# Mutating a nanobody against a Leptospira helix-turn-helix protein

The target is a DNA-binding helix-turn-helix protein from Leptospira borgpetersenii.

Target sequence: MGKESAQARKSITSSLNVNEVVQNIKDLLEKKKVFLQKSLKEENIAKELGLNLHQLSEIVNVEFGNNFPSLINQYRIEEAKKLLLDHPEKTTSEIGSRAGFSSKSTFYMEFKKFTGTNPNAYRRKKLKSEAAFNKNI

Starting nanobody, numbered sequentially along the chain: QVQLQESGGGLVQAGGSLRLSCKASGITLDDVSTTWYRQAPGKERELVALIFLTGSTKTVDSVKGRFTISRDNVQNTVYLEMNNLKPEDTAVYYCNARDLLSGVQYWGQGTQVTVSS

The two are predicted to dock like this:
């Protein structure tokens, strides 16, 4: 049952052109926010779209200009930036977990890589700027 | 507990239409991909239509233009609208849902569609 179901899915999905694959990847990331799932692996996406890992990796590299882990982390960091401001009462470790990071050290490293600063400093600077703006209004 | 329940099958004349429903409980169909399969007597089970997790759809060539898969997230139901039915569409139709991360699949019990000439 499972093997035959997987092969039938591959057969029907092999008719997806590159543009359809790219759009499905964008929708998985932007509409479904699959990057929030800590256990997400490239093979999960490949299987959903009826591709092998090589095919998916090539499309991500060529069409997104990235490798899969970096693409996912980019989306996770953008989400973390929002969550840091929306939930000032939550620790930065909790924010990293909510954004889909499974380890605090990876979150801090990637956050600095993408933003140039650490999550605590980012939150303090942005909240201070917002408070100053609101005070002048 | 996850349950998928197909309905809407029956006897219909060639050229007629039916709408099959796959209602889910215990899972949210917006969070999974859903597939309709069919199995005619003495034949292997075959995929008919797929709705991806994203909501995009595909159908096999033999039913292209005649069958449409759709999802209603409010009703937590996936439909198969079948038009211009032919005797060769006679089969038991099954609903299948697959989880993205675990790969776990859930099956309904099936609904009989019989198309008379």
């Amino acid at each position: 049952m499972g093997k035959e179901s997987a092969q039938a899915r591959k057969s029907i999905t092999s008719s997806l052109n590159v543009n359809e694959v790219v759009q499905n990847i964008k929708d998985l990331l932007e509409k479904k926010k699959v990057f929030l799932q800590k256990s997400l692996k490239e093979e999960n996406i490949a299987k959903e779209l009826g591709l092998n890992l090589h095919q998916l990796s090539e499309i991500v590299n060529v069409e997104f200009g990235n490798n899969f882990p970096s693409l996912i982390n980019q989306y996770r960091i953008e989400e973390a930036k929002k969550l840091l401001l929306d939930h000032p009462e939550k620790t930065t470790s909790e924010i990293g977990s909510r954004a889909g990071f499974s380890s605090k050290s990876t979150f801090y490293m990637e956050f600095k890589k993408f933003t140039g600063t650490n999550p605590n400093a980012y939150r303090r600077k942005k909240l201070k700027s917002e408070a100053a703006f609101n005070k002048n209004i | 507990q996850v349950q998928l329940q197909e309905s809407g099958g029956g006897l219909v004349q060639a050229g007629g239409s039916l709408r099959l429903s796959c209602k889910a409980s215990g899972i949210t169909l917006d969070d999974v991909s859903t597939t309709w399969y069919r199995q005619a007597p003495g034949k292997e089970r075959e995929l008919v239509a797929l709705i991806f997790l994203t909501g995009s759809t595909k159908t096999v060539d033999s039913v292209k233009g005649r069958f449409t898969i759709s999802r209603d997230n409010v009703q937590n139901t996936v439909y198969l609208e079948m038009n211009n039915l032919k005797p060769e569409d006679t089969a038991v139709y099954y609903c299948n849902a697959r989880d993205l991360l675990s790969g776990v699949q859930y099956w309904g019990q099936g609904t009989q569609v019989t198309v008379s000439s």

All structures and binding outcomes here come from computation, and none has been measured.

## Q105E

The binder's Q105, in CDR3, hydrogen-bonds to the target's S5. What happens when its amide becomes an acid?

The variant is predicted to bind more tightly and becomes the baseline. E105 keeps the same hydrogen bond, so the contacts do not explain the gain.

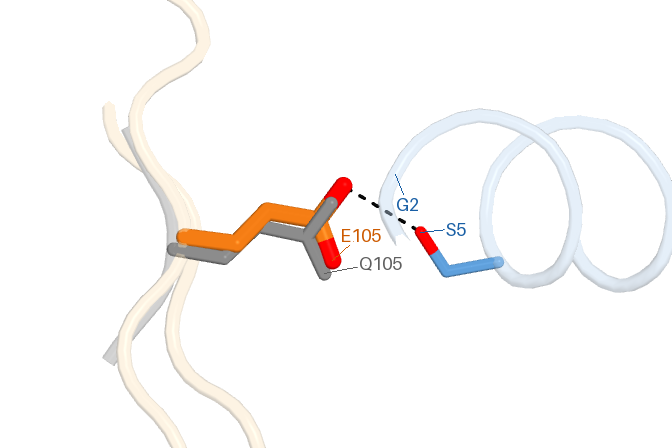
Q105E beside target G2 and S5, with the old side chain gray, the new one orange and target residues blue. Throughout, dashed lines are the polar contacts of just the one model drawn; a bond that most other predictions lack is treated as absent in the text.

## R98Q

R98 in CDR3 lies near another positive charge, the target's R9. How does neutral glutamine fare there?

It is far inferior by the score and is dropped. No reliable pose emerges, but removing the charge is apparently not enough.

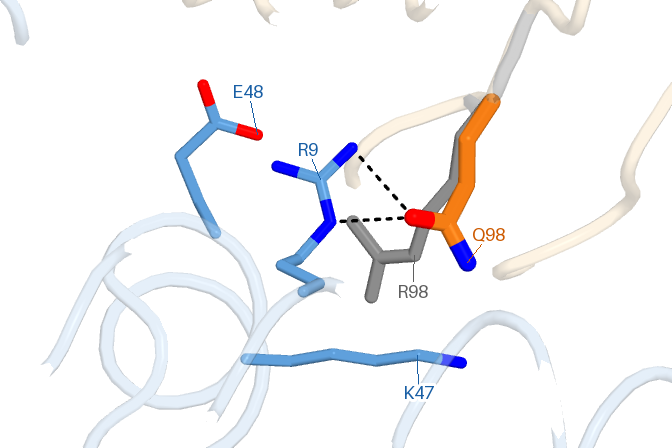
R98Q with target R9, K47 and E48.

## R98W

What if the same arginine, beside target R9, becomes tryptophan?

Predicted binding is tighter, and R98W joins the baseline. W98 rests against target M1, N44, K47 and E48, while binder R45 gains a salt bridge to target E4 and some hydrophobic contacts elsewhere lapse. Since glutamine also removes the charge, the broad ring probably makes the difference.

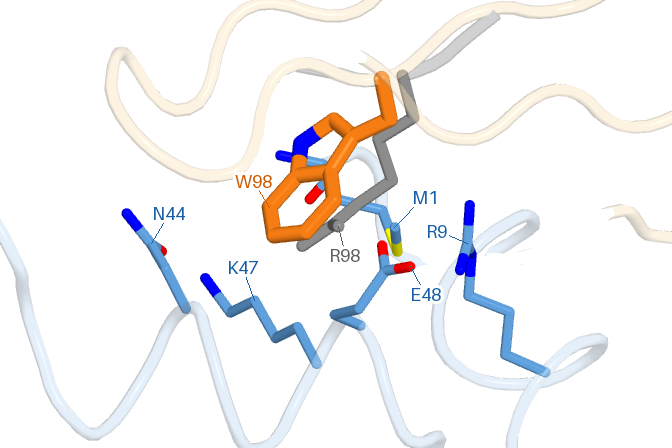
R98W among target M1, R9, N44, K47 and E48.

## S33N/L100I/L101F

In CDR1, S33 hydrogen-bonds to target R9 and E48. In CDR3, L100 touches target I45 and E48 and bonds through its backbone to N44, while L101 meets target Q37. What comes of substituting asparagine, isoleucine and phenylalanine, respectively?

The variant is predicted to bind far more weakly, so the baseline stands. With no dependable pose, the loss cannot be traced to any one mutation.

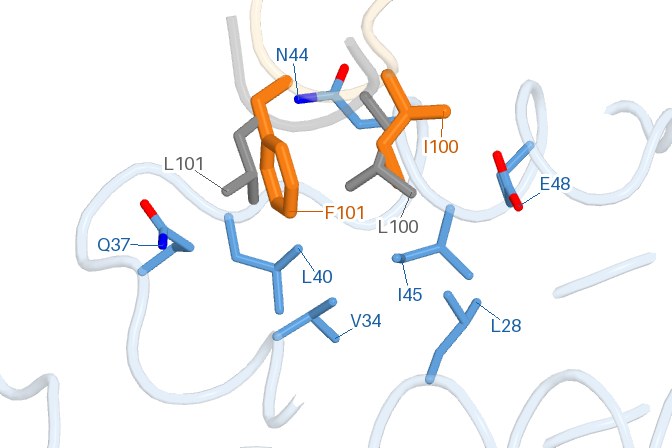
L100I and L101F with target residues including V34, Q37, N44 and I45.

## V104T

V104 in CDR3 has no lasting contact with the target. Does a polar side chain of similar shape matter?

The score is essentially unchanged, and valine stays. T104 likewise finds no consistent partner, which probably explains the indifference.

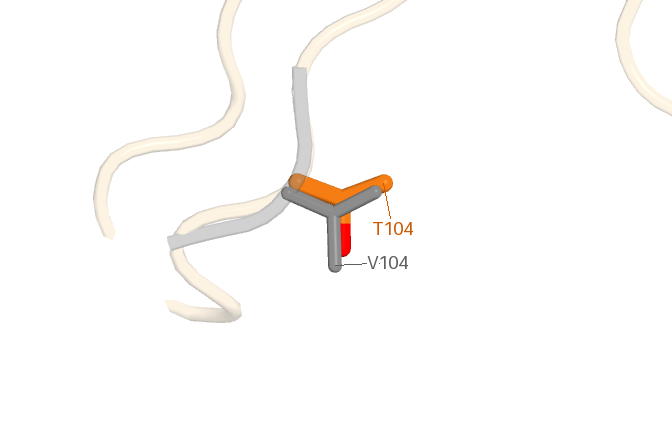
V104T, with no target residue near enough to draw.

## L53Y/K58D/L100V

In CDR2, L53 lies against target L28 and K32, and K58 touches target I12 and L16 while pairing with E20. What if they become tyrosine and aspartate, and binder L100, against target I45 and E48, shrinks to valine?

By the score, this variant is far inferior, and it is set aside. The pose shifts: D58 loses the salt bridge and only grazes the target, V100 leaves target I45, and binder D30 releases target K32. Reversing a charge near target E20 may contribute, though that mutation is not isolated.

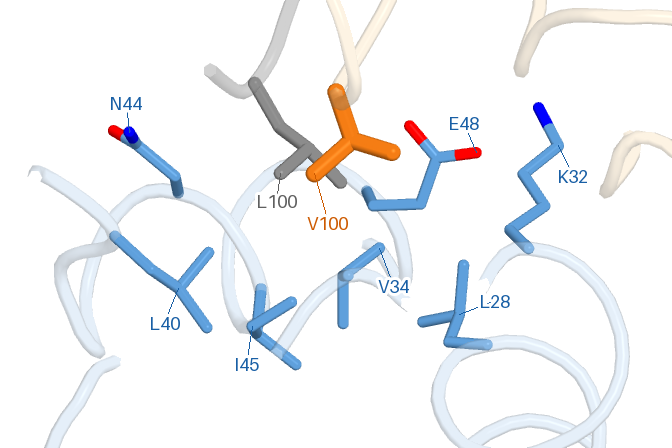
L100V with target residues including V34, N44, I45 and E48.

## D30F/S56T/L100E

Binder D30 forms a salt bridge with target K32, binder S56 hydrogen-bonds to target N24, and binder L100 touches target I45 and E48. How do phenylalanine, threonine and glutamate serve in their places?

Much weaker binding is predicted, leaving the baseline as it is. The pose is uncertain, but losing the salt bridge and putting an acid near target E48 are plausible costs.

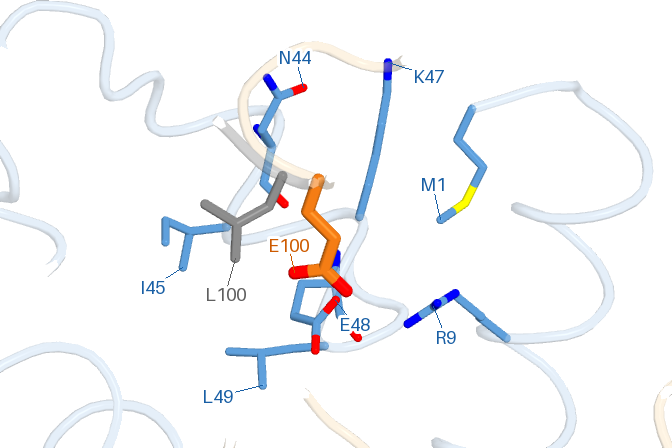
L100E laid onto the baseline's pose, with target residues including N44, I45, K47 and E48.

## T28I/T54V/L100Y

Binder T28, in CDR1, has no steady partner. T54, in CDR2, hydrogen-bonds to target N24 and touches D27 and L28. What if they become isoleucine and valine, while binder L100, beside target I45, becomes tyrosine?

The variant is superior by the score, and all three mutations enter the baseline. Y100 reaches the target's hydrophobic V34, L40 and I45 and retains the backbone bond to N44. V54 gives up its hydrogen bond but nestles against target N24, D27 and L28, while I28 remains unengaged. Fuller nonpolar packing is a likely reason, although no single mutation can be credited.

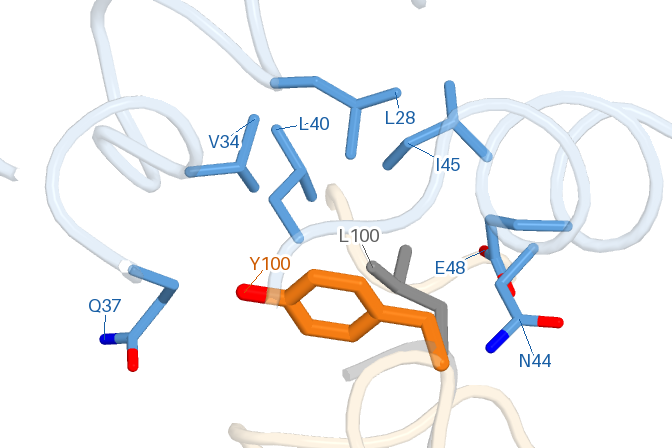
L100Y with target residues including V34, L40, N44 and I45.

## S33P

Binder S33 still hydrogen-bonds to target R9 and E48. What does proline do here?

The variant is predicted to bind more weakly, so serine remains. P33 only brushes those partners, and binder S56 loses its bond to target N24. The missing hydroxyl probably matters, and proline may also constrain the backbone.

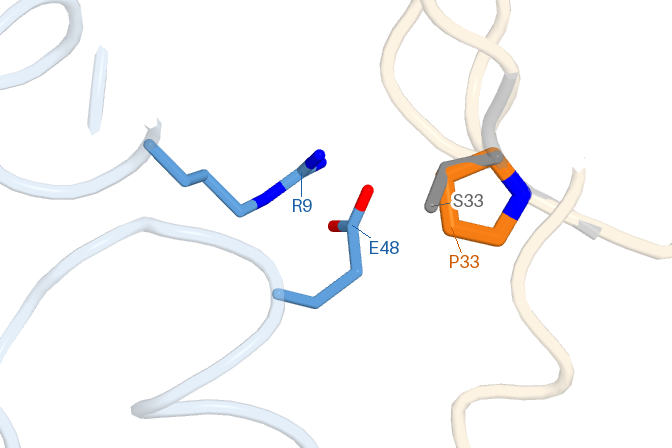
S33P beside target R9 and E48.

## D30R/F52R/V54F

Binder D30 pairs with target K32. In CDR2, F52 contacts target L16 and L49, and V54 contacts target N24, D27 and L28. What follows from two arginines and a phenylalanine?

Predicted binding is far weaker, and none is kept. In a shifted pose, R30 hardly reaches target K32, R52 moves to target E48 and G50, and F54 adds target L49 to valine's contacts. A positive charge facing lysine and another replacing a hydrophobic ring are both reasonable suspects.

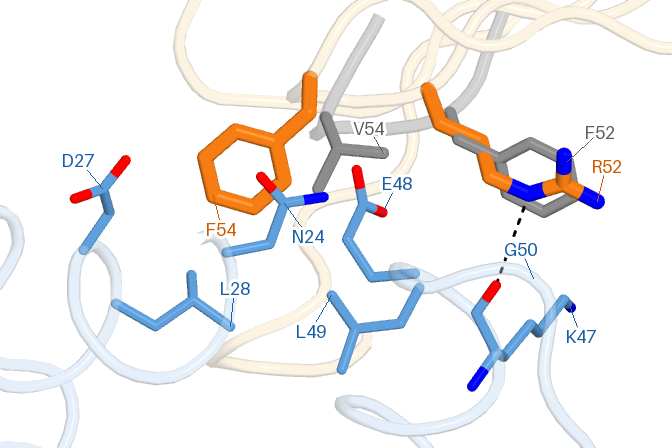
F52R and V54F, with the old binder laid onto the new pose, near target residues including L28, E48, L49 and G50.

## L53Y

Binder L53 touches target L28, K32 and E48, with a backbone hydrogen bond to the last. What does tyrosine do on its own?

It scores about level with the baseline, which keeps leucine. Y53 preserves all those contacts, suggesting room for a ring. The loss with L53Y/K58D/L100V therefore probably arises from the other mutations or from the combination.

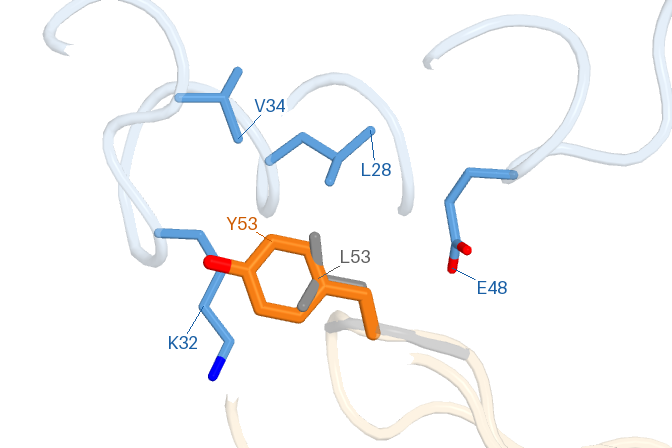
L53Y with target L28, K32, V34 and E48.

## V54N

Binder V54 sits against target N24, D27 and L28. How does asparagine suit these neighbours?

The variant is far inferior by the score, and valine stays. N54 hydrogen-bonds to target N24 and D27 but loses L28, which both threonine and valine touch. The new bonds probably fail to repay the lost hydrophobic contact and the cost of stripping water from an amide.

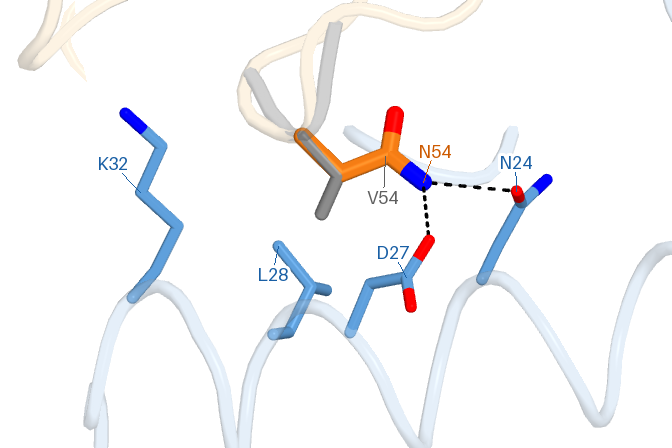
V54N with target N24, D27, L28 and K32.

## S56D

S56 in CDR2 hydrogen-bonds to target N24. What changes with aspartate?

Weaker binding is predicted, and the mutation is dropped. D56 merely skims target N24, and binder V54 loses contact with that residue too. A small neutral hydroxyl seems to fit here better than a carboxylate.

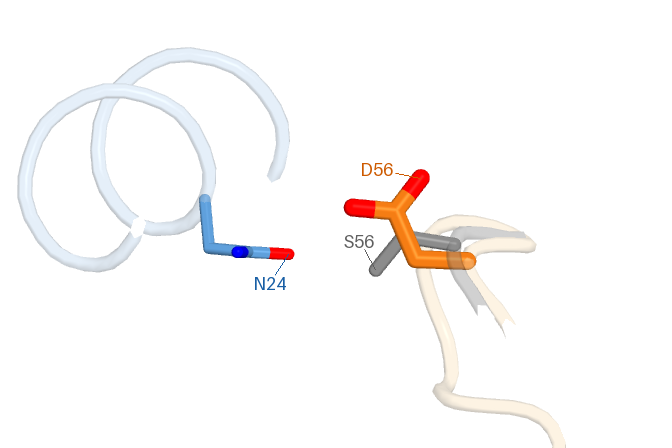
S56D beside target N24.

## Y100E

Binder Y100 covers target V34, L40 and I45. How does glutamate compare?

It is predicted to bind far more weakly, so tyrosine is retained. No trustworthy pose results, but a charge would be poorly suited to this hydrophobic patch near target E48. The same may apply to D30F/S56T/L100E.

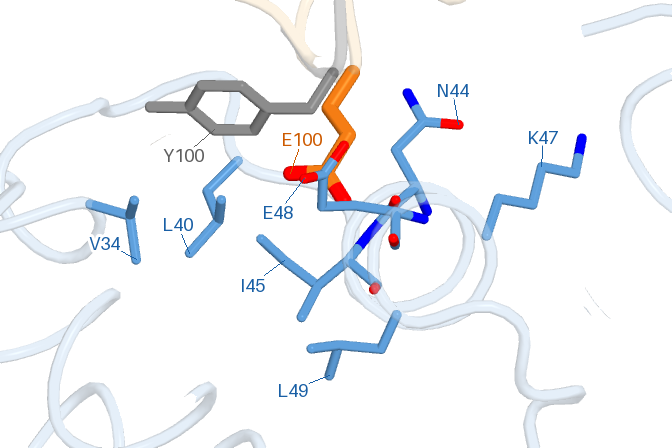
Y100E laid onto the baseline's pose, with target residues including V34, L40, I45 and E48.

## L53F/Y100I/G103L

Binder L53 contacts target L28, K32 and E48, and binder Y100 meets target V34, L40 and I45. G103, in CDR3, shares a backbone hydrogen bond with target M1. What if they become phenylalanine, isoleucine and leucine?

The score puts this variant far below the baseline, and it is discarded. The pose moves, F53 loses the backbone bond to target E48, I100 misses target L40, and L103 trades target M1 for N44. Binder D30 also parts from target K32. Reshaping CDR3 may displace the binder, but the individual effects cannot be separated.

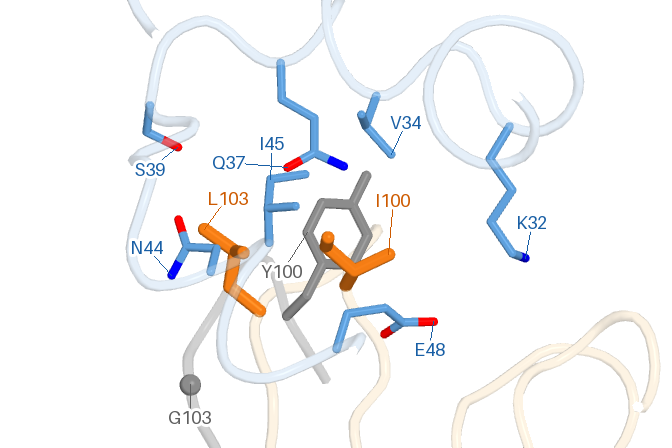
Y100I and G103L with target residues including V34, Q37, N44 and I45.

## The final design

The best design carries T28I/T54V/R98W/L100Y/Q105E. It is far superior to the starting nanobody by the score, and its interface is predicted with confidence.

Final sequence: QVQLQESGGGLVQAGGSLRLSCKASGIILDDVSTTWYRQAPGKERELVALIFLVGSTKTVDSVKGRFTISRDNVQNTVYLEMNNLKPEDTAVYYCNAWDYLSGVEYWGQGTQVTVSS

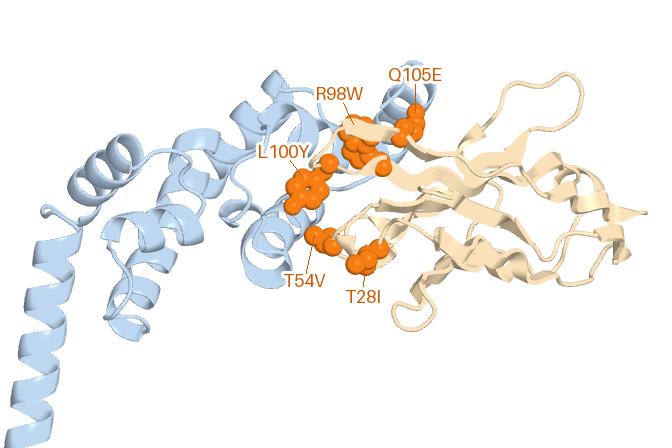
The final complex, with the target pale blue, the binder pale orange and the mutated side chains as orange spheres.

## What this target wants

The predictions favor aromatic side chains in CDR3: tryptophan at 98 against target M1, N44, K47 and E48, and tyrosine at 100 over target V34, L40 and I45. Glutamate is preferred to glutamine at 105. In CDR2, they favor nonpolar packing, with F52 on target L16 and L49, and with leucine or tyrosine at 53 and valine at 54 beside target L28.

The favored designs also keep small hydroxyls at binder 33 and 56 for hydrogen bonding. They retain an acid at 30 facing target K32 and lysine at 58 along target I12 and L16, although these two positions, like 52, change only in combinations.

The predictions argue against glutamine at 98, glutamate at 100, asparagine at 54, aspartate at 56 and proline at 33, and against combinations that shift the pose and break the binder's bonds to target R9 and K32.